The target is the N-terminal domain of DjlA, a bacterial co-chaperone that works with the chaperone DnaK. The sequence used here may be only one domain of the full protein.

Target sequence: MEPARWILELMFLTAWSDGTFGSSEALAIHKLVAQVPLLRGLRQTGGIDLAAKRRLDERGLEACVREAAAAITDRAQRELAFQSCARVSGADGAFGPEEATVLRILREAWQFSDEDVQRLLVLATRP

Starting design: SEEEAREELEKIVKESFEAIKERDKGKAEKALKKLRKFVKENPQYELLVHAAKNSIENLEKFLKELNS

In silico complex, binder last:
């Protein structure tokens, strides 16, 4: 599976793990797929969002996230994935500053420093 | 195009959020009609349809609460 597909998987896992997969998360994912060159051209059809939900329900969030994290080896792609998941997690604007579970697992798996995480979260809040 | 559809939906979803925040029944009913039309006209855009249906559910719940 190519890195772009793993990043998309992480975005859907983020949306499903926040409770309900709402309109704000769906629009954020759609926009990211359209605007980010690496992600542009990925198809968002054929029940791909429901497939991620099925895997989450069957295997658990941590296992799914760690599988995707291990598959993405390039630093720039890891940073893109982290930013993208942060944008999805914050799409509602109603949640506090608490780090989403997906972001915490990625931070640990990729050993991002506190400085890295802060920089990436700031980037994820820009329009 | 799909991008035009997303931009249109973003405006309607914003309207629906504002209607609920303001507790404005008329705005909510107008947004609901727009969302239903969007789903009917854009069934090929699965993720956008998901977003629209979520907003429809939230508006329907809000309107029921106003009548209770």
């Amino acid at each position: 599976m190519e890195p772009a597909r793993w990043i998309l998987e992480l975005m859907f896992l983020t949306a499903w793990s926040d409770g309900t997969f709402g309109s704000s998360e769906a629009l954020a994912i759609h926009k990211l797929v359209a605007q980010v060159p690496l992600l542009r051209g990925l198809r968002q059809t054929g029940g791909i969002d429901l497939a991620a939900k099925r895997r989450l329900d069957e295997r658990g969030l941590e296992a799914c996230v760690r599988e995707a994290a291990a598959a993405i080896t390039d630093r720039a792609q890891r940073e893109l994935a982290f930013q993208s998941c942060a944008r999805v997690s914050g799409a509602d604007g109603a949640f506090g500053p608490e780090e989403a579970t997906v972001l915490r697992i990625l931070r640990e798996a990729w050993q991002f420093s506190d400085e890295d995480v802060q920089r990436l979260l700031v980037l994820a809040t820009r329009p | 195009s799909e991008e035009e559809a997303r931009e249109e939906l973003e405006k309607i979803v914003k309207e629906s959020f504002e209607a609920i925040k303001e507790r404005d029944k008329g705005k909510a009913e107008k947004a609901l009609k727009k969302l239903r039309k969007f789903v009917k006209e854009n069934p090929q855009y699965e993720l956008l349809v998901h977003a629209a249906k979520n907003s429809i559910e939230n508006l329907e719940k809000f309107l029921k609460e106003l009548n209770s």

The starting design was a 68-residue minibinder made of three helices. Helices 1 and 3 faced the target, and helix 2 was not in contact with it. All structures and all changes in binding described here were computed, and none was measured.

In the model, the binder's L47 sat deepest, against target residues F12, A26, I29 and H30, with L48 beside it on H30. Further along helix 3, H50 lay on F21, A51 on S23 and L27, and N54 and S55 reached S23 near the F21–G22 loop. E46 held the backbone of G46 and G47 in a second loop. On helix 1, E2 and R6 both hydrogen-bonded to H30, R6 also lay along K31, and L9, E10 and V13 lined L27. Each design below is compared with the current lead, meaning the best design up to that point.

## Design 1: L9→A and N54→H

Let's talk about L9→A with N54→H, a pair predicted to help binding to the target. L9 on helix 1 had packed on L27, and A9 hardly reached it. On helix 3, N54 had packed on G22 and S23 and bonded to the S23 backbone. H54 kept that bond and added a second one to S23 itself. The extra bond may have outweighed the lost leucine contact, but the two substitutions were not separated. Both were carried forward.

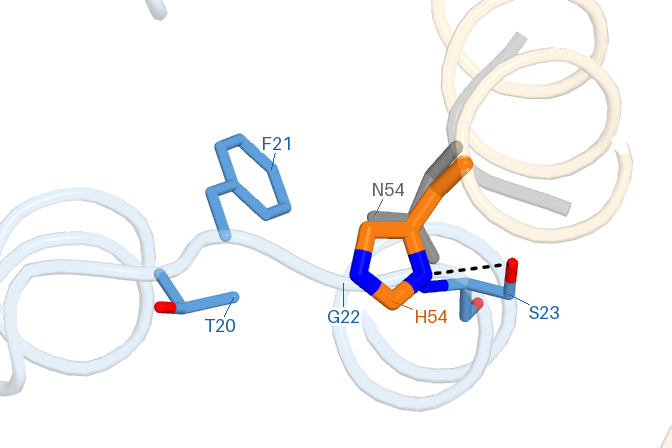
Close-up of N54→H, with the old side chain in gray, the new one in orange and target residues T20, F21, G22 and S23 in blue. The close-ups each come from a single predicted structure, whose polar contacts are dashed; the description keeps to bonds found in a majority of the models.

## Design 2: R6→D and L48→Y

R6→D together with L48→Y appeared strongly detrimental to predicted binding. In the current lead, R6 bonded to H30 and packed on H30 and K31, while L48 on helix 3 packed on H30. With both changed, the model no longer settled on a way of binding. Aspartate is shorter than arginine and opposite in charge, and tyrosine is bulkier than leucine. Either could be at fault, and this design cannot say which. The lead stayed as it was.

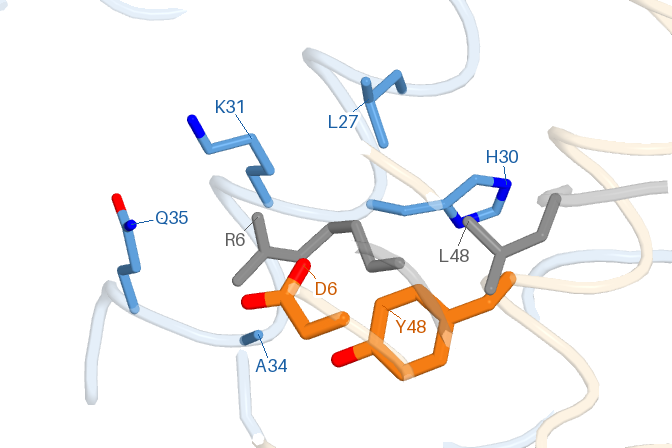
Close-up of R6→D and L48→Y, with target residues L27, H30, K31, A34 and Q35.

## Design 3: L47→I

L47→I likely disfavored complex formation, by a wide margin in the prediction. L47, near the start of helix 3, packed on F12, I29 and H30. Isoleucine is just as greasy and has the same number of atoms, yet the predicted complex lost its definition. The likely reason is shape: isoleucine branches closer to the helix, so it fills a pocket differently. The substitution was dropped.

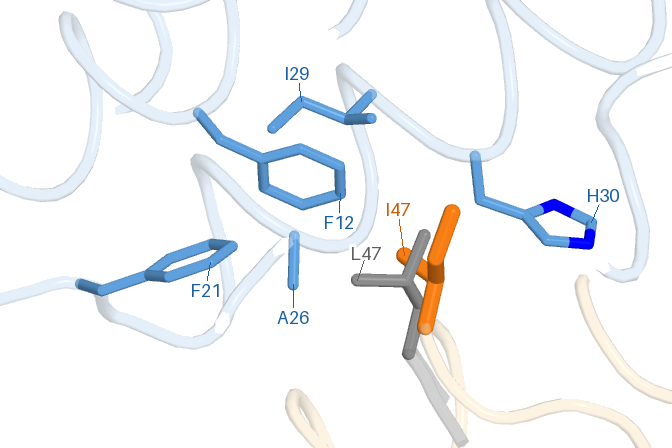
Close-up of L47→I, with target residues F12, F21, A26, I29 and H30.

## Design 4: V13→R

Let's talk about V13→R, which was predicted to hurt binding badly. V13 sat on helix 1, where its small greasy side chain packed on S23 and L27. With arginine there, no dependable pose emerged. A long, charged side chain probably suits a spot beside L27 poorly, since its charge would have to give up water without a partner in return. V13 was kept.

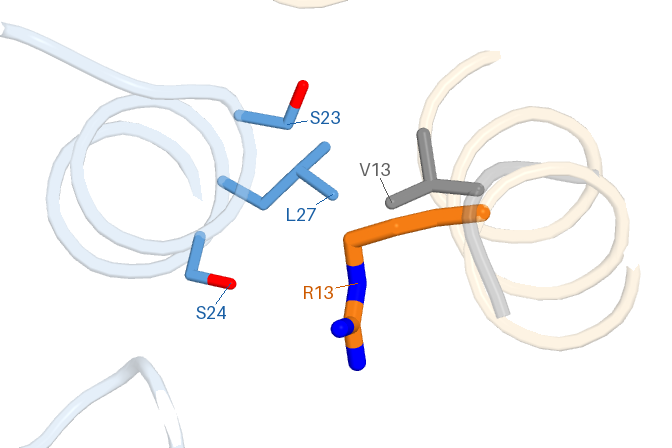
Close-up of V13→R, laid onto the earlier design's pose, with target residues S23, S24 and L27.

## Design 5: R6→K and E46→Q

R6→K with E46→Q appeared highly detrimental to binding in the prediction. R6 had bonded to H30 and packed on H30 and K31. E46, at the start of helix 3, had bonded to the G47 backbone while lying close to D49, which carries the same negative charge. Lysine keeps the positive charge of arginine and glutamine removes the negative charge of glutamate, but the interface was not reproduced with any certainty. The contacts don't show which substitution was responsible, and neither was kept.

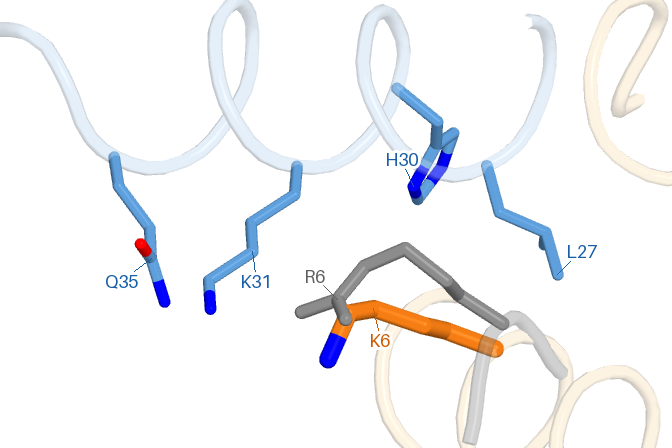
Close-up of R6→K, with target residues L27, H30, K31 and Q35.

## Design 6: L47→F

L47→F likely disfavored complex formation, and the predicted loss was large. L47 packed on F12, I29 and H30. Phenylalanine is also greasy, but its ring is larger and flat, and the model found no stable placement for the binder. The simplest inference is that the space around L47 was already well filled and had no room for a ring. The current lead kept its leucine.

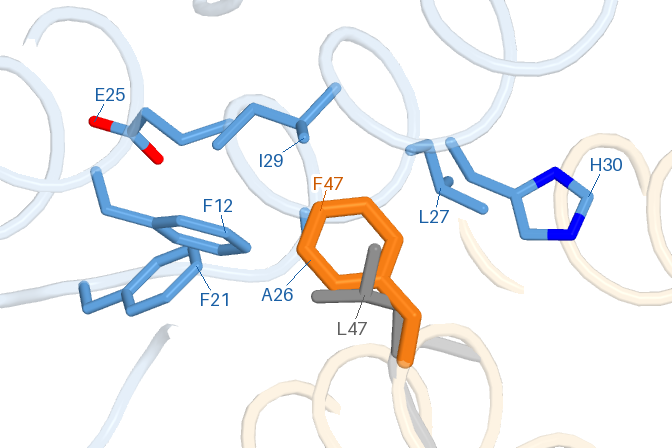
Close-up of L47→F, laid onto the earlier design's pose, with target residues F12, F21, E25, A26, L27, I29 and H30.

## Design 7: E3→K

Let's talk about E3→K, which was predicted to make little difference to binding. E3, near the start of helix 1, only grazed A34, and K3 made no lasting contact at all. The neighboring R6 lost its hydrogen bond to H30 in this model. A residue at the rim with so little contact has little to lose, which probably explains why even a reversal of charge was tolerated. With no gain to show, the substitution was not carried forward.

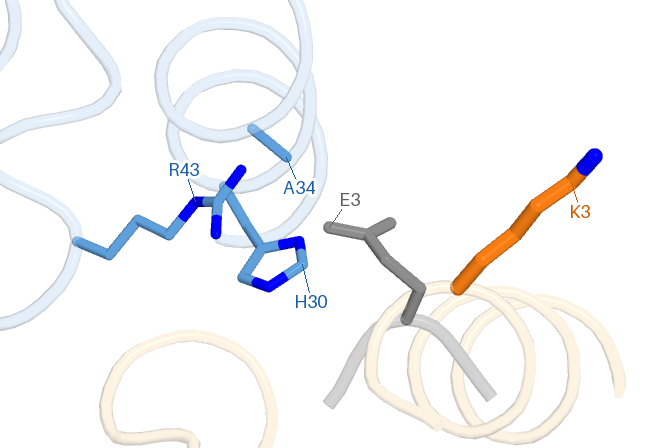
Close-up of E3→K, with target residues H30, A34 and R43.

## Design 8: A51→K

A51→K appeared severely detrimental to predicted binding. A51 sat in the middle of helix 3, packed on S23 and L27, and its own backbone bonded to S23. With lysine in its place, the model could not place the binder reliably. Alanine fits where two surfaces come close together, and a long charged chain would likely push them apart. The alanine stayed.

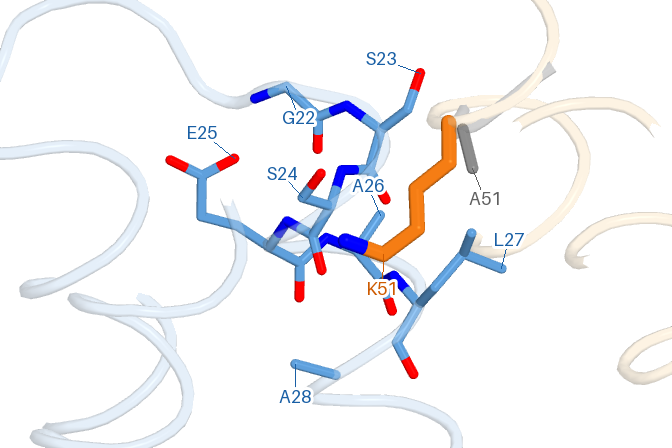
Close-up of A51→K, laid onto the earlier design's pose, with target residues G22, S23, S24, E25, A26, L27 and A28.

## Design 9: L47→N and A51→V

L47→N combined with A51→V likely disfavored complex formation, again by a large predicted margin. L47 had packed on F12, I29 and H30, and A51 on S23 and L27. Neither new side chain ended up in a trustworthy position. Asparagine is polar and would be a poor match for F12 and I29, while valine adds bulk at a close contact. Both are plausible causes, and the pair does not separate them. The lead was unchanged.

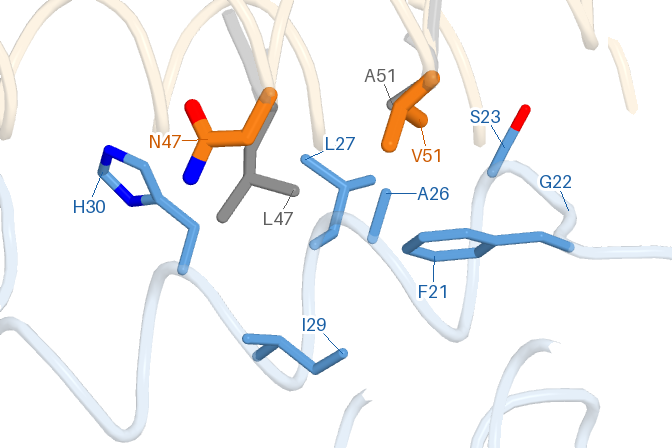
Close-up of L47→N and A51→V, laid onto the earlier design's pose, with target residues F21, G22, S23, A26, L27, I29 and H30.

## Design 10: H50→E

Let's talk about H50→E, which was predicted to hurt binding a great deal. H50, on helix 3, packed on F21 and A26, and its side chain bonded to the F21 backbone. The model with E50 showed no well-defined interface. Glutamate has no ring to lay against F21 and brings a negative charge, so it probably replaced neither part of the histidine's role. H50 was retained.

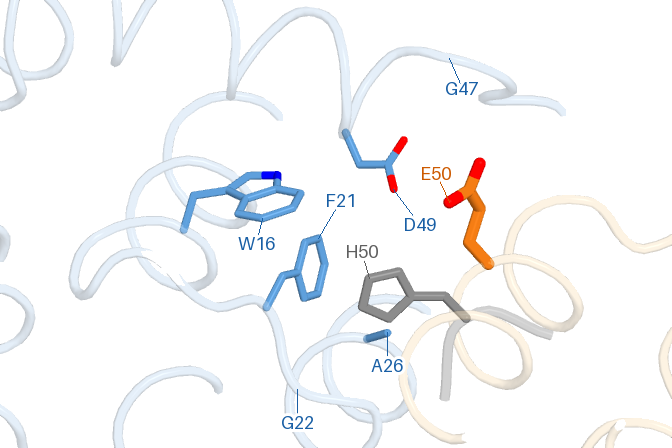
Close-up of H50→E, with target residues W16, F21, G22, A26, G47 and D49.

## Design 11: L48→M

L48→M appeared strongly detrimental to binding in the prediction. L48 packed on H30 from helix 3. Methionine is similar in size and also greasy, so a mild effect might have been expected, yet the binding pose became uncertain. The single contact with H30 does not explain so large a loss. The substitution was rejected.

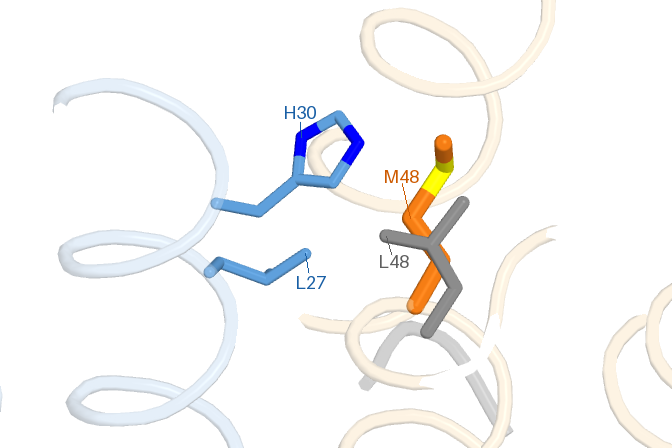
Close-up of L48→M, with target residues L27 and H30.

## Design 12: E2→A and E46→D

E2→A with E46→D likely disfavored complex formation, with a large predicted loss. E2, at the tip of helix 1, had bonded to and packed on H30, whereas A2 only brushed it. R6 lost its bond to H30 as well. At the other site, D46 bonded to T45 and to the backbone of T45 and G46, in place of the earlier bond to G47. Alanine cannot replace the bond from glutamate, which may account for the loss, though the two substitutions were tested together. Neither was carried forward.

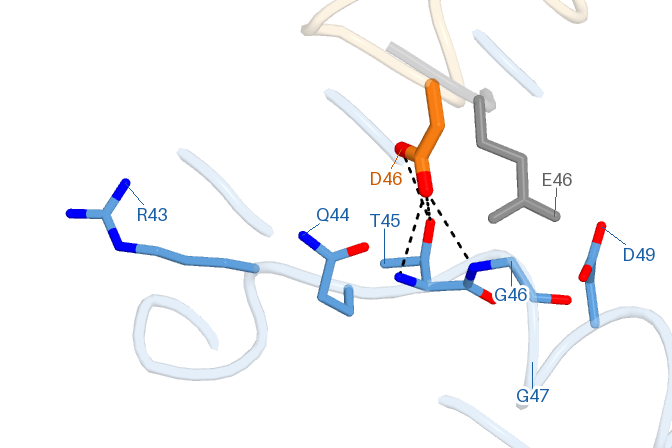
Close-up of E46→D, with target residues R43, Q44, T45, G46, G47 and D49.

## Design 13: E2→Q

Let's talk about E2→Q, which was predicted to hurt binding severely. E2 bonded to H30 and packed on it. Glutamine has nearly the same shape and can still form hydrogen bonds, but it lacks the negative charge, and the model no longer gave a clear complex. That suggests the charge itself matters beside H30. The glutamate stayed in the current lead.

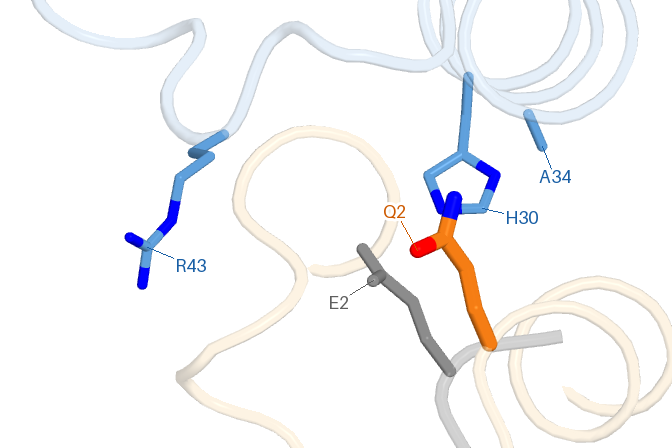
Close-up of E2→Q, with target residues H30, A34 and R43.

## Design 14: E46→D

E46→D, on its own, appeared beneficial to predicted binding. E46 had bonded to the G47 backbone, with D49's like charge nearby. D46 bonded to the backbone of both G46 and G47 and packed on T45, and L47 gained contact with Q44. The shorter acid probably suited this tight loop better. Since this substitution helped alone, E2→A was the likelier cause of the loss in design 12. D46 joined the current lead.

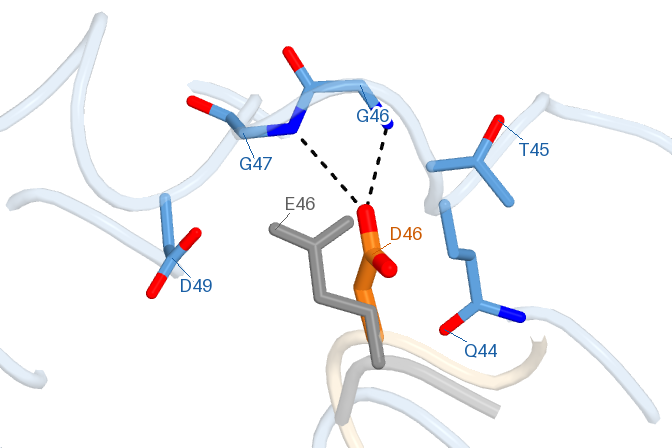
Close-up of E46→D, with target residues Q44, T45, G46, G47 and D49.

## Design 15: L48→R

L48→R likely disfavored complex formation, with another large predicted loss. L48 packed on H30, and with arginine there the model lost confidence in how the two proteins met. Arginine is longer and charged, so it would be expected to give up the greasy contact that leucine made. L48 was left in place.

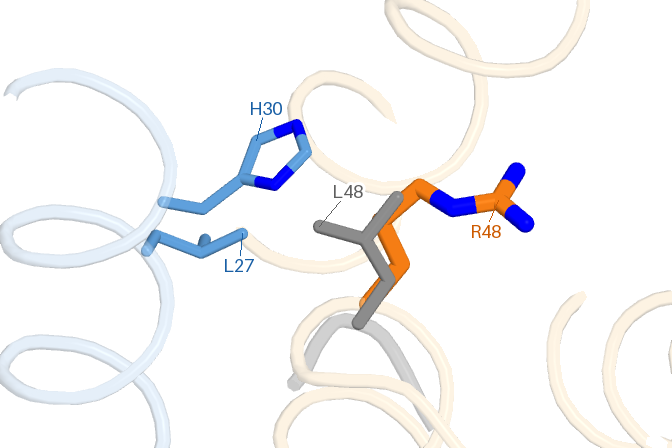
Close-up of L48→R, with target residues L27 and H30.

## Design 16: E2→L

Let's talk about E2→L, which was predicted to hurt binding by a wide margin. E2 bonded to H30 and packed on it. Leucine could in principle still pack, but it can neither carry a charge nor form a side-chain hydrogen bond, and the predicted pose fell apart. Greasy bulk alone was apparently not enough here. E2 was kept.

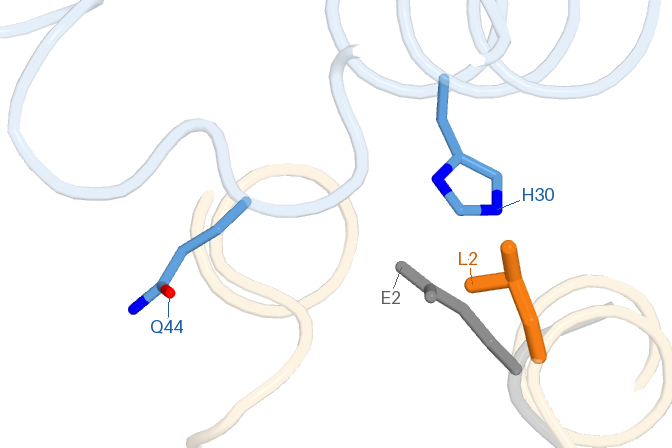
Close-up of E2→L, with target residues H30 and Q44.

## Design 17: D46→L

D46→L appeared highly detrimental to predicted binding. D46 had packed on T45 and bonded to the backbone of G46 and G47. L46 made only a slight contact with G46, and nearby L47 lost Q44 while H50 lost a hydrogen bond to D49. Leucine has nothing to offer exposed backbone groups, which likely explains the loss. The aspartate remained.

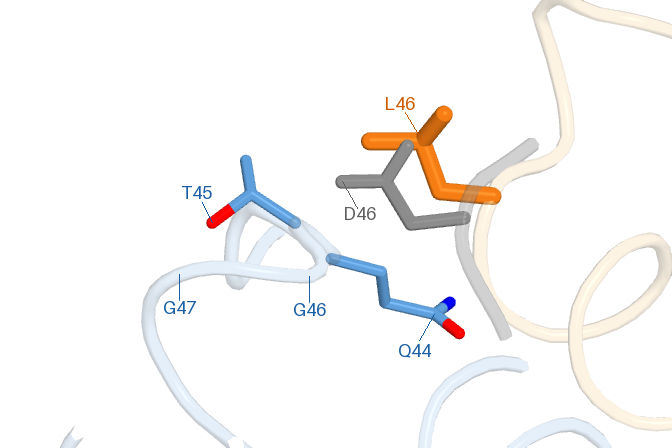
Close-up of D46→L, with target residues Q44, T45, G46 and G47.

## Design 18: R6→F

R6→F likely favored complex formation, according to the prediction. R6 had bonded to H30 and packed on H30 and K31. F6 gave up the bond but packed on L27 as well as H30 and K31, and E2 gained a salt bridge with R43. There was a cost: D46 lost its contacts with T45 and G46, and L47 lost Q44. The broad aromatic face probably made up for these losses. F6 was carried forward.

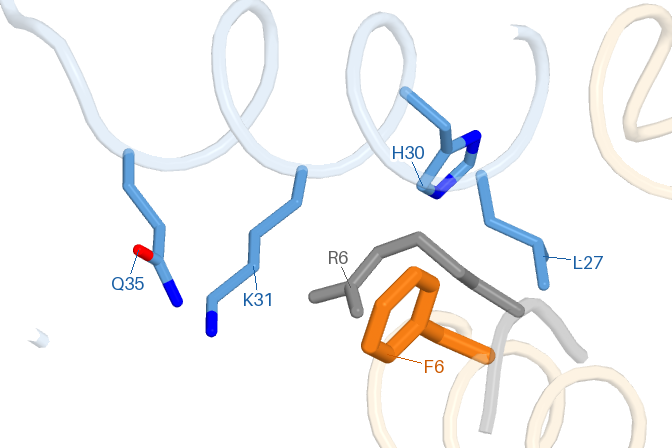
Close-up of R6→F, with target residues L27, H30, K31 and Q35.

## The final design

Design 18 was the overall best, and was predicted to bind far better than the starting design. It carried L9→A, N54→H, E46→D and R6→F.

Final sequence: SEEEAFEEAEKIVKESFEAIKERDKGKAEKALKKLRKFVKENPQYDLLVHAAKHSIENLEKFLKELNS

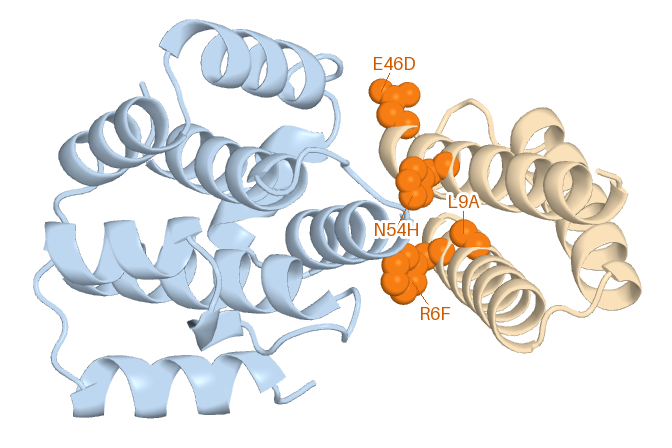
The whole final complex, with the target in pale blue, the binder in pale orange and the side chains that differ from the start as orange spheres.

## What this target wants from a binder

The predictions favor a greasy center on helix 3. Position 47 should stay leucine, since isoleucine and phenylalanine each failed there alone. Position 48 also favored leucine over methionine and arginine, for reasons the contacts leave open. Position 51 should stay small: lysine failed alone, and valine failed alongside another substitution. On helix 1, V13 suits the patch around S23 and L27, and arginine did not.

Around that center, polar groups need to match their partners. Position 2 wants a negative charge near H30 and R43, as neither glutamine nor leucine could stand in for glutamate. Position 46 favored aspartate at the G46–G47 loop, with leucine a poor substitute. Histidine at position 50 suits F21, while glutamate did not. Histidine at position 54 offers S23 an additional bond, although its benefit was never separated from that of L9→A.

Position 6 favored a flat aromatic side chain over L27, H30 and K31. Aspartate and lysine failed there only in pairs, so they are less clearly ruled out. Position 3, at the rim, mattered little. Above all, the predictions advise against placing long charged side chains in the tightly packed middle, and against assuming that a similar greasy residue will fit where leucine does.